The target is ribonuclease P protein component 4 from Methanosphaera stadtmanae.

Target sequence: MSRRKRPNWINTIALERMQILFEQAEKEFSKHPERSDRYVKLTRNISTKYNIPLPNYWRGRFCKNCNKFLKPGSNLRVRLSNNTISRKCLECGDLKKVPYTKKN

Starting binder sequence: GVDAIVEEVSELAEAAAELYVESVVRKRMPEDDEDYQDFYDDLLELMLAYNDEPIEAFREDLLEAEAQ

The two are predicted to dock like this:
């Protein structure tokens, strides 16, 4: 195991692979959702191993409670009310509510 | 069988990952750099972990085709 800080070019490659995994997770979800779930696990493992925050496009696209890939309108229910966005994972029932203020 | 085909593909994917990692690291540092092996090993570990999922998907596809 290297004791030197990882150079940025290794982190760049890891980020590229996380993006490919996201694209594959979206592509596979309708026919093979279990593969999409495995890609979530792999992406999170890469993020942890290399201490790289997940890119923002992954946020809200997996359930932090059950690790399943989430697709709005399928296994993720998103509802807007006056000042709240609610997001419910239909796989495990996990519900997150966040305030929002409509602007522009 | 399926296991023999998947083993062949897995060996090819591993060899390809090794060639890719060597190509990348050699562009960034000379082979006699004291950290060369550490960076090689770090990137190879990433590429092998990345490869495992498509190989498993390929096995699943072959088993589905065989069951038809």
């Amino acid at each position: 195991m290297s004791r030197r800080k990882r150079p940025n070019w290794i982190n760049t490659i890891a980020l590229e692979r996380m993006q490919i995994l996201f694209e594959q997770a979206e592509k596979e979800f309708s026919k093979h959702p279990e593969r999409s779930d495995r890609y979530v696990k792999l992406t999170r493992n890469i993020s942890t191993k290399y201490n790289i925050p997940l890119p923002n496009y992954w946020r809200g696209r997996f359930c932090k409670n059950c690790n399943k890939f989430l697709k709005p309108g399928s296994n993720l229910r998103v509802r807007l009310s006056n000042n709240t966005i609610s997001r419910k994972c239909l796989e495990c029932g996990d519900l997150k509510k966040v305030p929002y203020t409509k602007k522009n | 069988g399926v296991d023999a085909i998947v083993e062949e593909v897995s060996e090819l994917a591993e060899a390809a990952a090794e060639l890719y990692v060597e190509s990348v690291v050699r562009k960034r540092m000379p082979e006699d750099d004291e950290d060369y092996q550490d960076f090689y090993d770090d990137l190879l570990e990433l590429m092998l972990a990345y490869n495992d999922e498509p190989i498993e998907a390929f096995r699943e596809d072959l088993l589905e085709a065989e069951a038809q």

All structures and outcomes here are computed from a model of the interface, so they predict binding rather than measure it.

## Round 1

Y20D/E45T/E60S is strongly disfavored against the starting design, which remains the incumbent. The changes remove the salt bridges from binder Glu45 to target Lys49 and from binder Glu60 to target Arg35 and Arg38, along with a tyrosine that grazes target Ile13 and Arg17. Losing those charge pairs may be costly, but the variant's pose is too uncertain to tell.

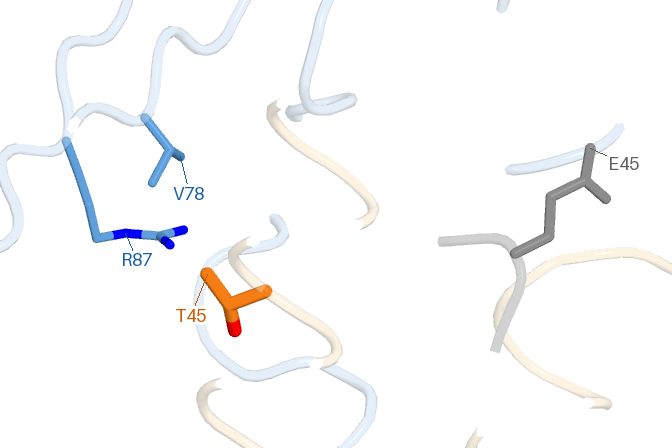
E45T near target Val78 and Arg87, with the old binder laid onto the new pose, the old side chain gray, the new one orange and target residues blue. In every panel, a dashed line is a polar contact in that particular model; a bond that most other predictions lack is treated as absent in the text.

## Round 2

The calculation disfavors R28H/Y36F/A57D. In the incumbent, Arg28 of the first helix rests on target Trp9. In the second helix, Tyr36 has no stable partner, and Ala57 meets target Arg35 through packing and a backbone hydrogen bond. The variant cannot be placed reliably, leaving the cause open.

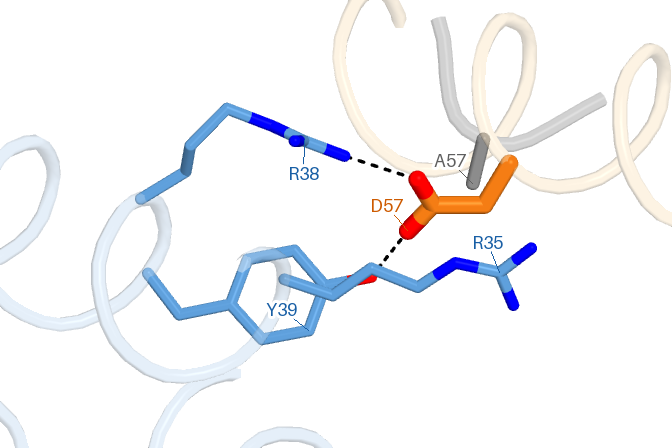
A57D with target Arg35, Arg38 and Tyr39.

## Round 3

A57D/E60D is disfavored. Binder Asp57 gains salt bridges to target Arg35 and Arg38 and a hydrogen bond to target Tyr39. The shorter binder Asp60, however, loses the bridges that Glu60 makes to those same arginines. Reach may matter at position 60, since even a change that conserves charge can leave a carboxylate too far from its partners.

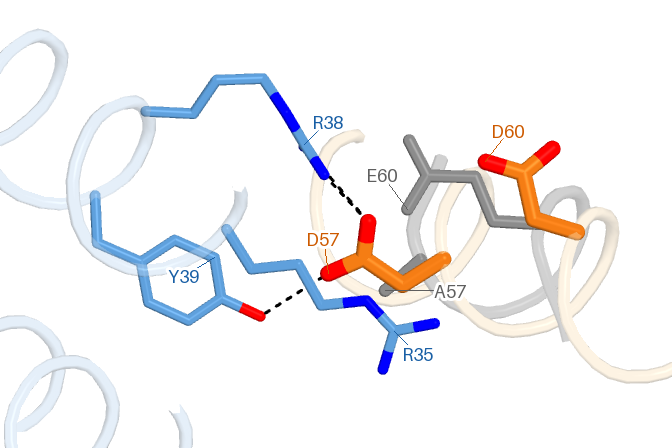
A57D/E60D with target Arg35, Arg38 and Tyr39.

## Round 4

D35Y/Y50F/A57D is favored and becomes the incumbent. Binder Tyr35 gives up a salt bridge to target Arg4 and lies against target Arg3 and Arg4, whose flat guanidinium groups can suit an aromatic ring. Binder Phe50 keeps the contacts with target Arg17, Ile20 and Leu21 without needing a hydroxyl. Binder Asp57 adds the same polar contacts as in round 3, now with Glu60 still present. This round alone cannot divide the credit.

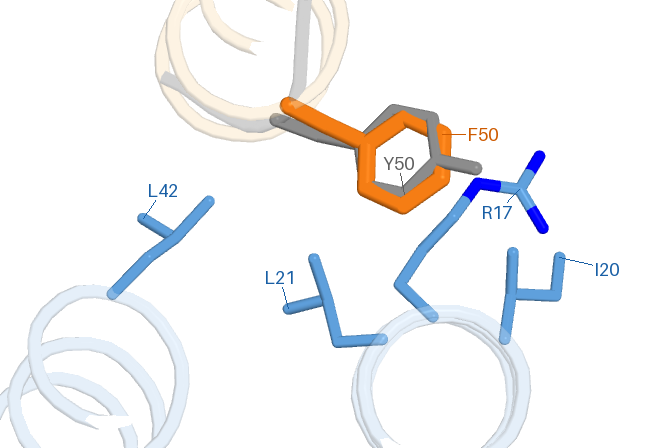
Y50F with target Arg17, Ile20, Leu21 and Leu42.

## Round 5

The calculation strongly disfavors V24F/R28I/L46S. The incumbent's Val24 and Arg28 sit against target Trp9, while its Leu46 nestles among target Ala14, Ile46 and Tyr50. A small polar serine would probably cover that hydrophobic patch poorly, but no dependable pose emerges, and the other two changes may contribute.

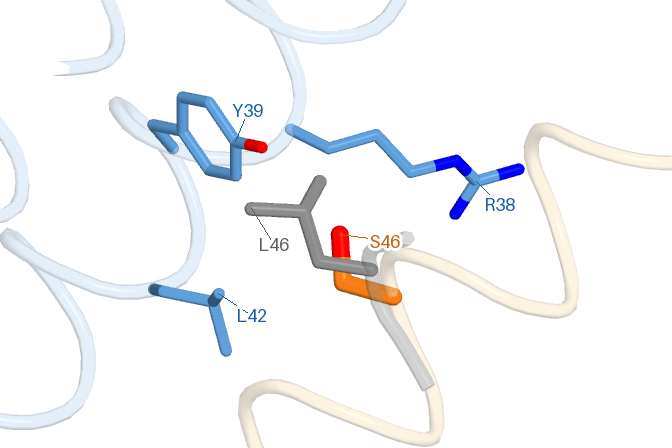
L46S near target Arg38, Tyr39 and Leu42, with the old binder laid onto the new pose.

## Round 6

D38Y/D61Q/E64T is disfavored by a wide margin. Binder Gln61 only brushes target Arg35, where Asp61 forms a salt bridge, and binder Asp57 loses its backbone hydrogen bond to that arginine. The new Tyr38 hardly reaches target Arg6, and Thr64 drops a faint contact with target His32. Removing three acids plausibly weakens the match to this basic surface.

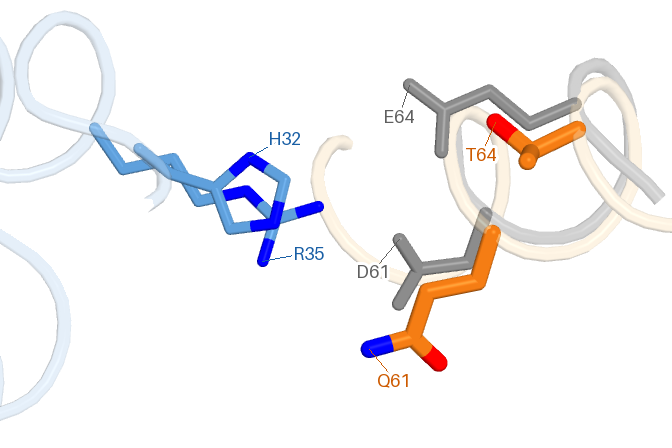
D61Q/E64T with target His32 and Arg35.

## Round 7

Y35D/F39P/D57S comes out disfavored. Binder position 35 loses its hold on target Arg3 and Arg4, and binder Ser57 offers a hydrogen bond to target Arg38 in place of salt bridges. Binder Pro39 touches target Pro7 and Trp9, whereas Phe39 covers target Arg4, Pro7 and Ile10. Proline lacks a backbone NH, so it may also strain the second helix.

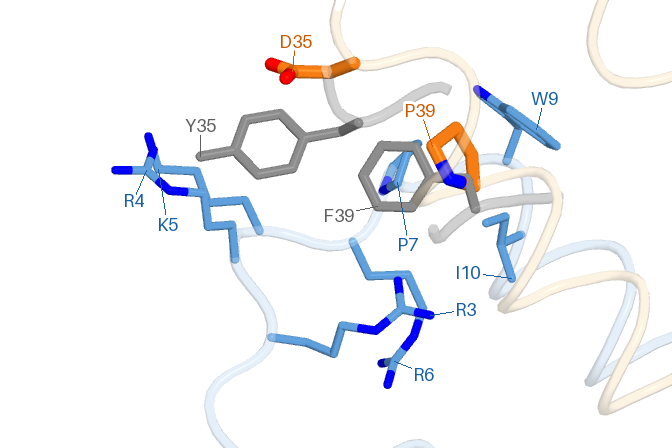
F39P/Y35D with target Arg3, Arg4, Pro7, Trp9 and Ile10.

## Round 8

D42E/E53K/D57A is heavily disfavored. The incumbent's Asp42 pairs with target Arg6 and hydrogen-bonds to target Tyr50, while its Glu53 and Asp57 both pair with target Arg38. The changes take both of those acids from that arginine and put a positive charge nearby. Repulsion is a reasonable guess, though the model settles on no clear arrangement.

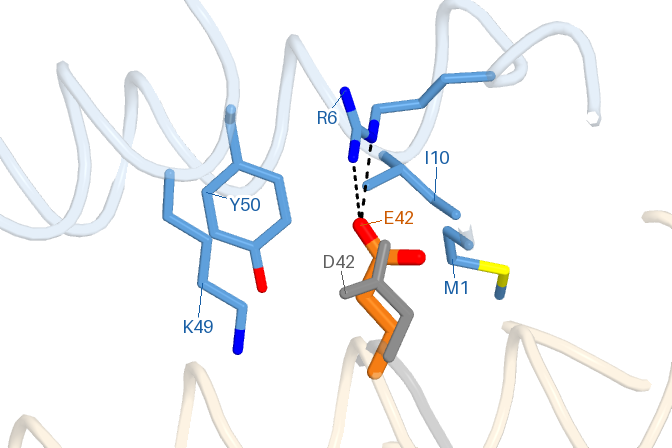
D42E with target Arg6, Lys49 and Tyr50.

## Round 9

With F39E/M47W/A49V, the design is strongly disfavored. In the incumbent, Phe39 covers target Arg4, Pro7 and Ile10, Met47 lies along target Arg17, and Ala49 just reaches target Leu42. The variant adds charge at the first site and bulk at the others, but without a reliable pose the contacts cannot explain the drop.

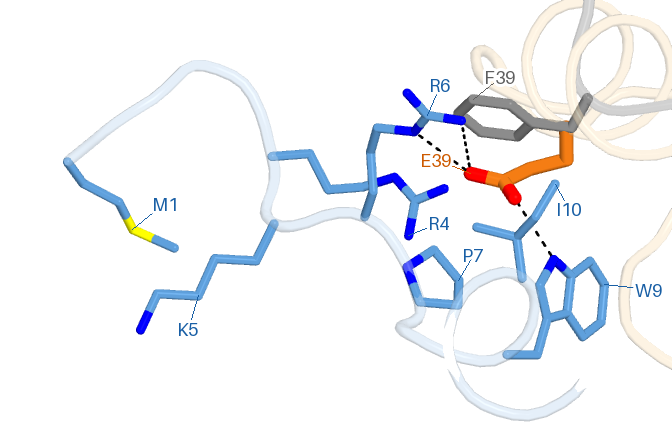
F39E with target Arg4, Pro7, Trp9 and Ile10.

## Round 10

The calculation is about indifferent to F50Y/D57A, so the incumbent stays. Binder Tyr50 touches the same residues as Phe50, while binder Ala57 loses the salt bridges to target Arg35 and Arg38 and the hydrogen bond to target Tyr39. This variant is the starting design plus D35Y, which points to Tyr35 as the main source of the gain in round 4. Attractive-looking salt bridges need not improve a prediction.

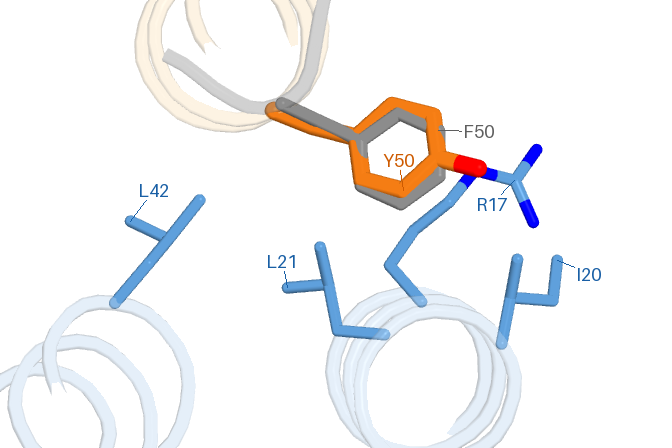
F50Y with target Arg17, Ile20, Leu21 and Leu42.

## Round 11

The calculation favors R28H/F39D/E56Q, and all three changes carry forward. Binder Asp39 forms a salt bridge with target Arg4, as binder Asp33 loses its own, and lies against target Trp9 and Ile10. Binder His28 stays on target Trp9, and binder Gln56 settles against target Arg38, which Glu56 only skims. R28H and an acid at position 39 both appeared in disfavored combinations earlier, so a group's outcome is no verdict on each member.

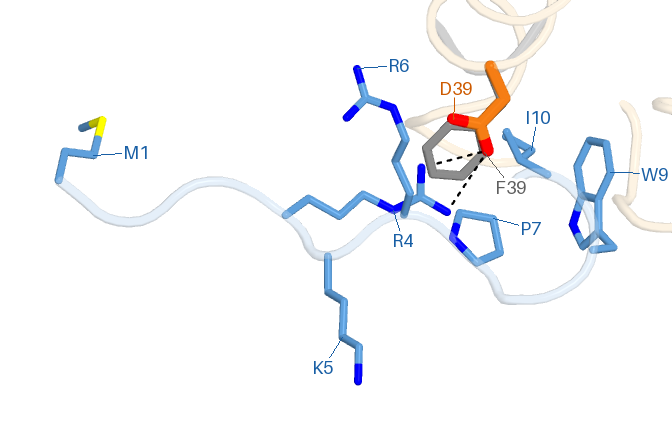
F39D with target Arg4, Pro7, Trp9 and Ile10.

## Round 12

Y35W/Q56D is sharply disfavored. The incumbent's Tyr35 and Gln56 lean on target Arg4 and Arg38, respectively. A bulkier ring and a shorter side chain could each disturb that fit, though the new complex is too poorly defined to show it.

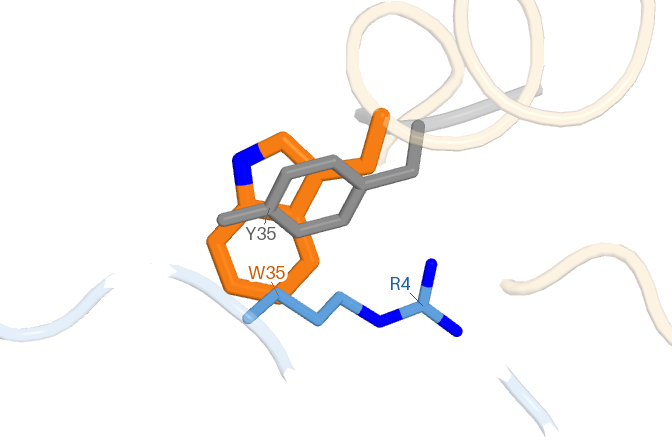
Y35W with target Arg4.

## Round 13

M47Q/P54F is favored, giving a new incumbent. Binder Gln47 hydrogen-bonds to target Arg17, against which methionine simply rests. Binder Pro54 has no lasting contact, but Phe54 reaches target Leu21, Gln24 and Tyr39. Covering this surface and removing a proline from a helix could both help, although neither change is tested alone.

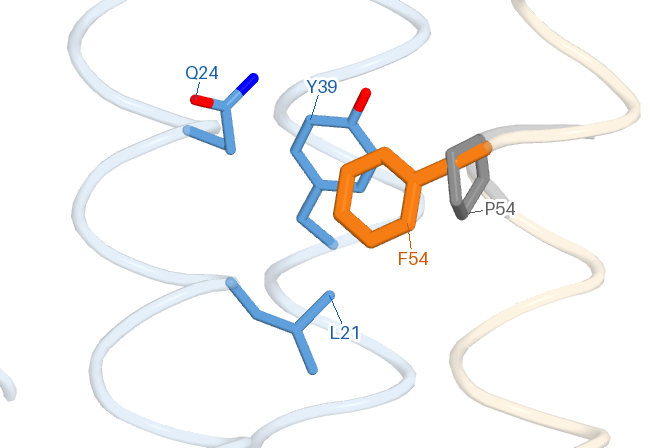
P54F with target Leu21, Gln24 and Tyr39.

## Round 14

H28N/F54R is disfavored by the calculation. Binder Asn28 still touches target Trp9, but binder Arg54 keeps only target Gln24, losing Leu21 and Tyr39. This suggests that the patch prefers an aromatic ring to a flexible cation. Other contacts go too, including the salt bridge from binder Asp42 to target Arg6.

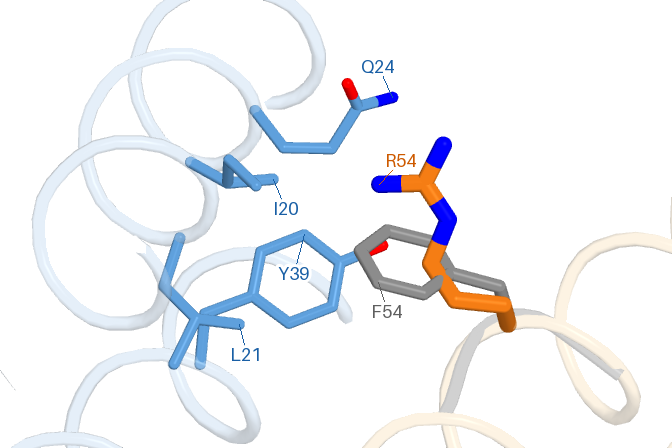
F54R with target Ile20, Leu21, Gln24 and Tyr39.

## Round 15

The calculation disfavors D42W/Q47Y. Binder Trp42 spreads over target Met1, Ser2, Arg6 and Tyr50 but gives up salt bridges to target Arg6 and Lys49. Binder Tyr47 meets target Ile13, and target Arg17 loses its hydrogen bonds to binder positions 20 and 47. The added packing apparently does not make up for the lost polar contacts.

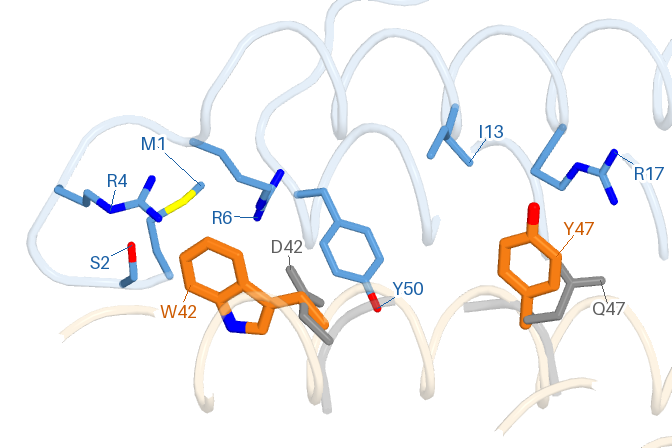
D42W/Q47Y with target Met1, Ser2, Arg6, Ile13, Arg17 and Tyr50.

## Round 16

Y20W/E45D/A49P is roughly neutral and is not kept. Binder Trp20 trades a hydrogen bond to target Arg17 for contact with target Ile13, and binder Asp45 preserves the salt bridge to target Lys49. Binder Pro49, like alanine, only grazes target Leu42. Proline usually destabilizes a helix, yet no net penalty shows here.

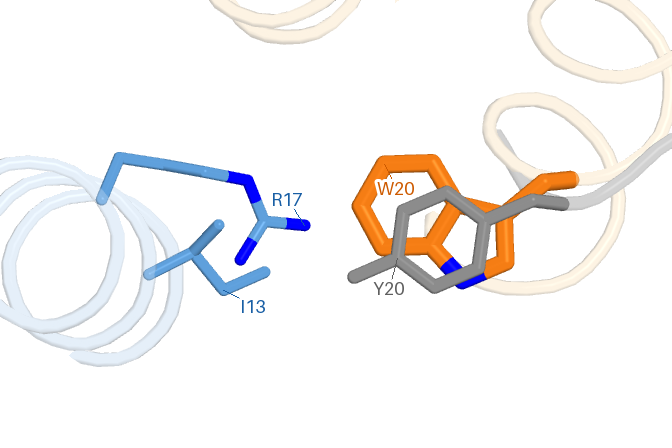
Y20W with target Ile13 and Arg17.

## Round 17

Y35D/D39A/Q56E is disfavored. Target Arg4 loses both the ring of binder Tyr35 and the charge of binder Asp39. Their replacements offer little, with Asp35 brushing target Ser2 and Ala39 resting on target Trp9. Leaving that arginine without either partner may explain the result, though binder Glu56 also makes less contact with target Arg38.

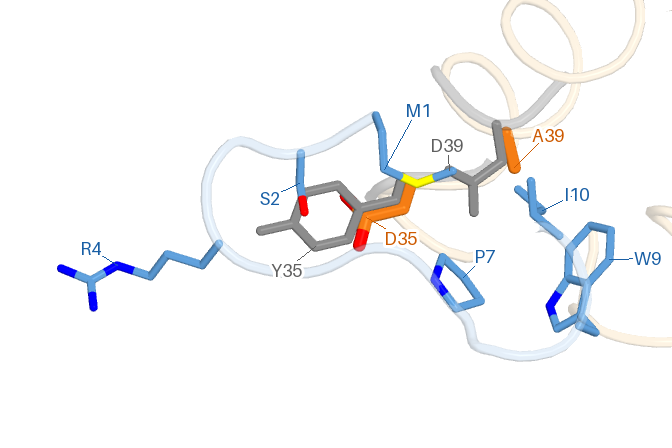
D39A/Y35D with target Ser2, Arg4, Trp9 and Ile10.

## Round 18

Y35D/D39Y/D52N is neither favored nor disfavored, and the incumbent stands. Binder Asp35 scarcely meets target Arg4, binder Tyr39 lies on target Pro7, and binder position 52 still has no steady partner. Unlike in round 17, binder Asp33 regains its salt bridge to target Arg4. That bridge and the new ring may offset the losses, making Tyr35 dispensable in this setting.

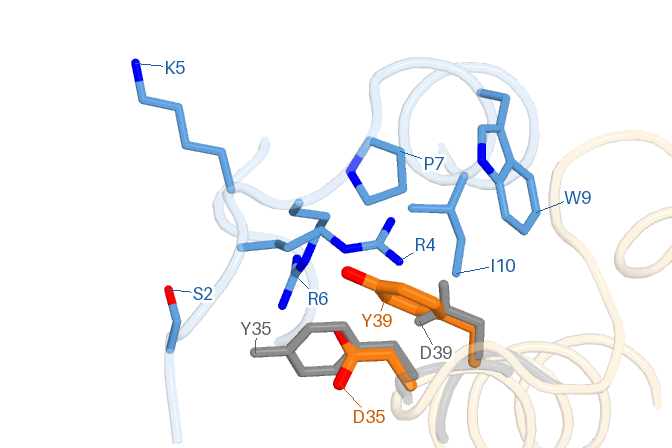
D39Y/Y35D with target Arg4, Arg6, Pro7 and Trp9.

## Round 19

E45D/E53V is favored and takes over as the incumbent. Binder Asp45 retains the salt bridge to target Lys49. Binder Val53 gives up a salt bridge to target Arg38 and instead fits against target Arg38, Tyr39 and Leu42, while binder Asp39 gains contact with target Pro7 and Trp9. Nonpolar packing at position 53 is a plausible reason for the gain, but no variant isolates it.

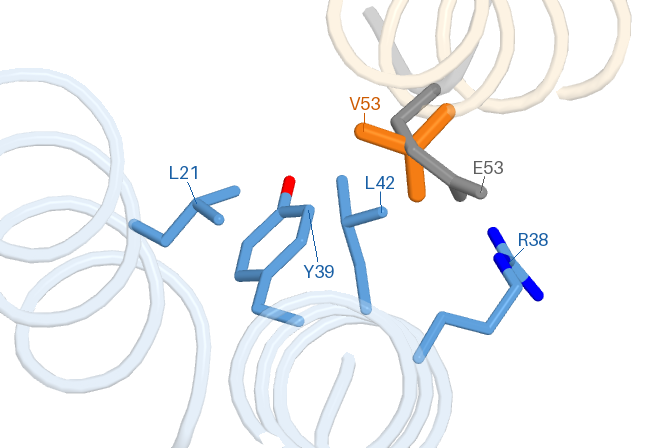
E53V with target Leu21, Arg38, Tyr39 and Leu42.

## The resulting design

The round 19 incumbent is the best overall, and the calculation strongly favors it over the start. It carries R28H/D35Y/F39D/E45D/M47Q/Y50F/E53V/P54F/E56Q/A57D, and its interface is predicted with confidence.

Final binder sequence: GVDAIVEEVSELAEAAAELYVESVVRKHMPEDDEYYQDDYDDLLDLQLAFNDVFIQDFREDLLEAEAQ

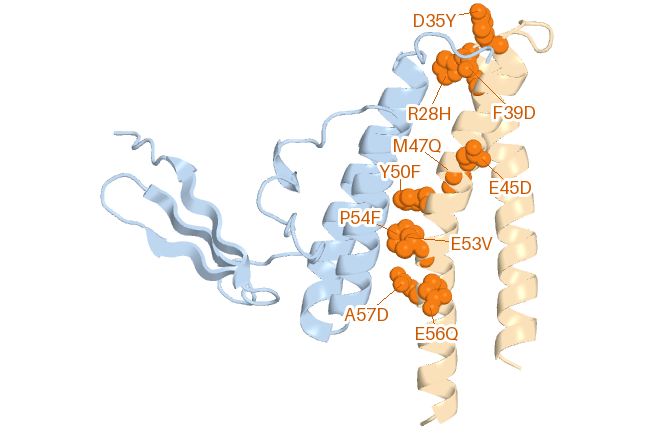
The final complex, with the target pale blue, the binder pale orange and side chains that differ from the start as orange spheres.

## What this target wants

The predictions favor a binder whose second helix presents a nonpolar center flanked by acids. In the center, binder Leu43 and Leu46 cover the patch formed by target Ile13, Ala14, Ile46 and Tyr50. Binder position 50 takes a ring, apparently either phenylalanine or tyrosine, against target Arg17, Ile20 and Leu21. The binder's compact Val53 and aromatic Phe54 extend that surface around target Tyr39. Alongside, binder Tyr20 and Gln47 hydrogen-bond to target Arg17, and binder Val24, Val25 and His28 gather around target Trp9.

On the flanks, the favored design pairs binder Asp42 with target Arg6, either acid at position 45 with target Lys49, and binder Asp57, Glu60 and Asp61 with the patch formed by target Arg35 and Arg38, although Asp57 seems to add little. The predictions also favor keeping target Arg4 engaged, here through binder Tyr35 and Asp39, though another arrangement does about as well.

The disfavored combinations suggest what to avoid in the binder: shortening or neutralizing Glu60, neutralizing Asp61, placing positive charge at 53 or 54, putting a small polar residue at 46, and introducing tryptophan at 35, 42 or 47. Each of these comes with other changes, so each is an inference about predicted binding.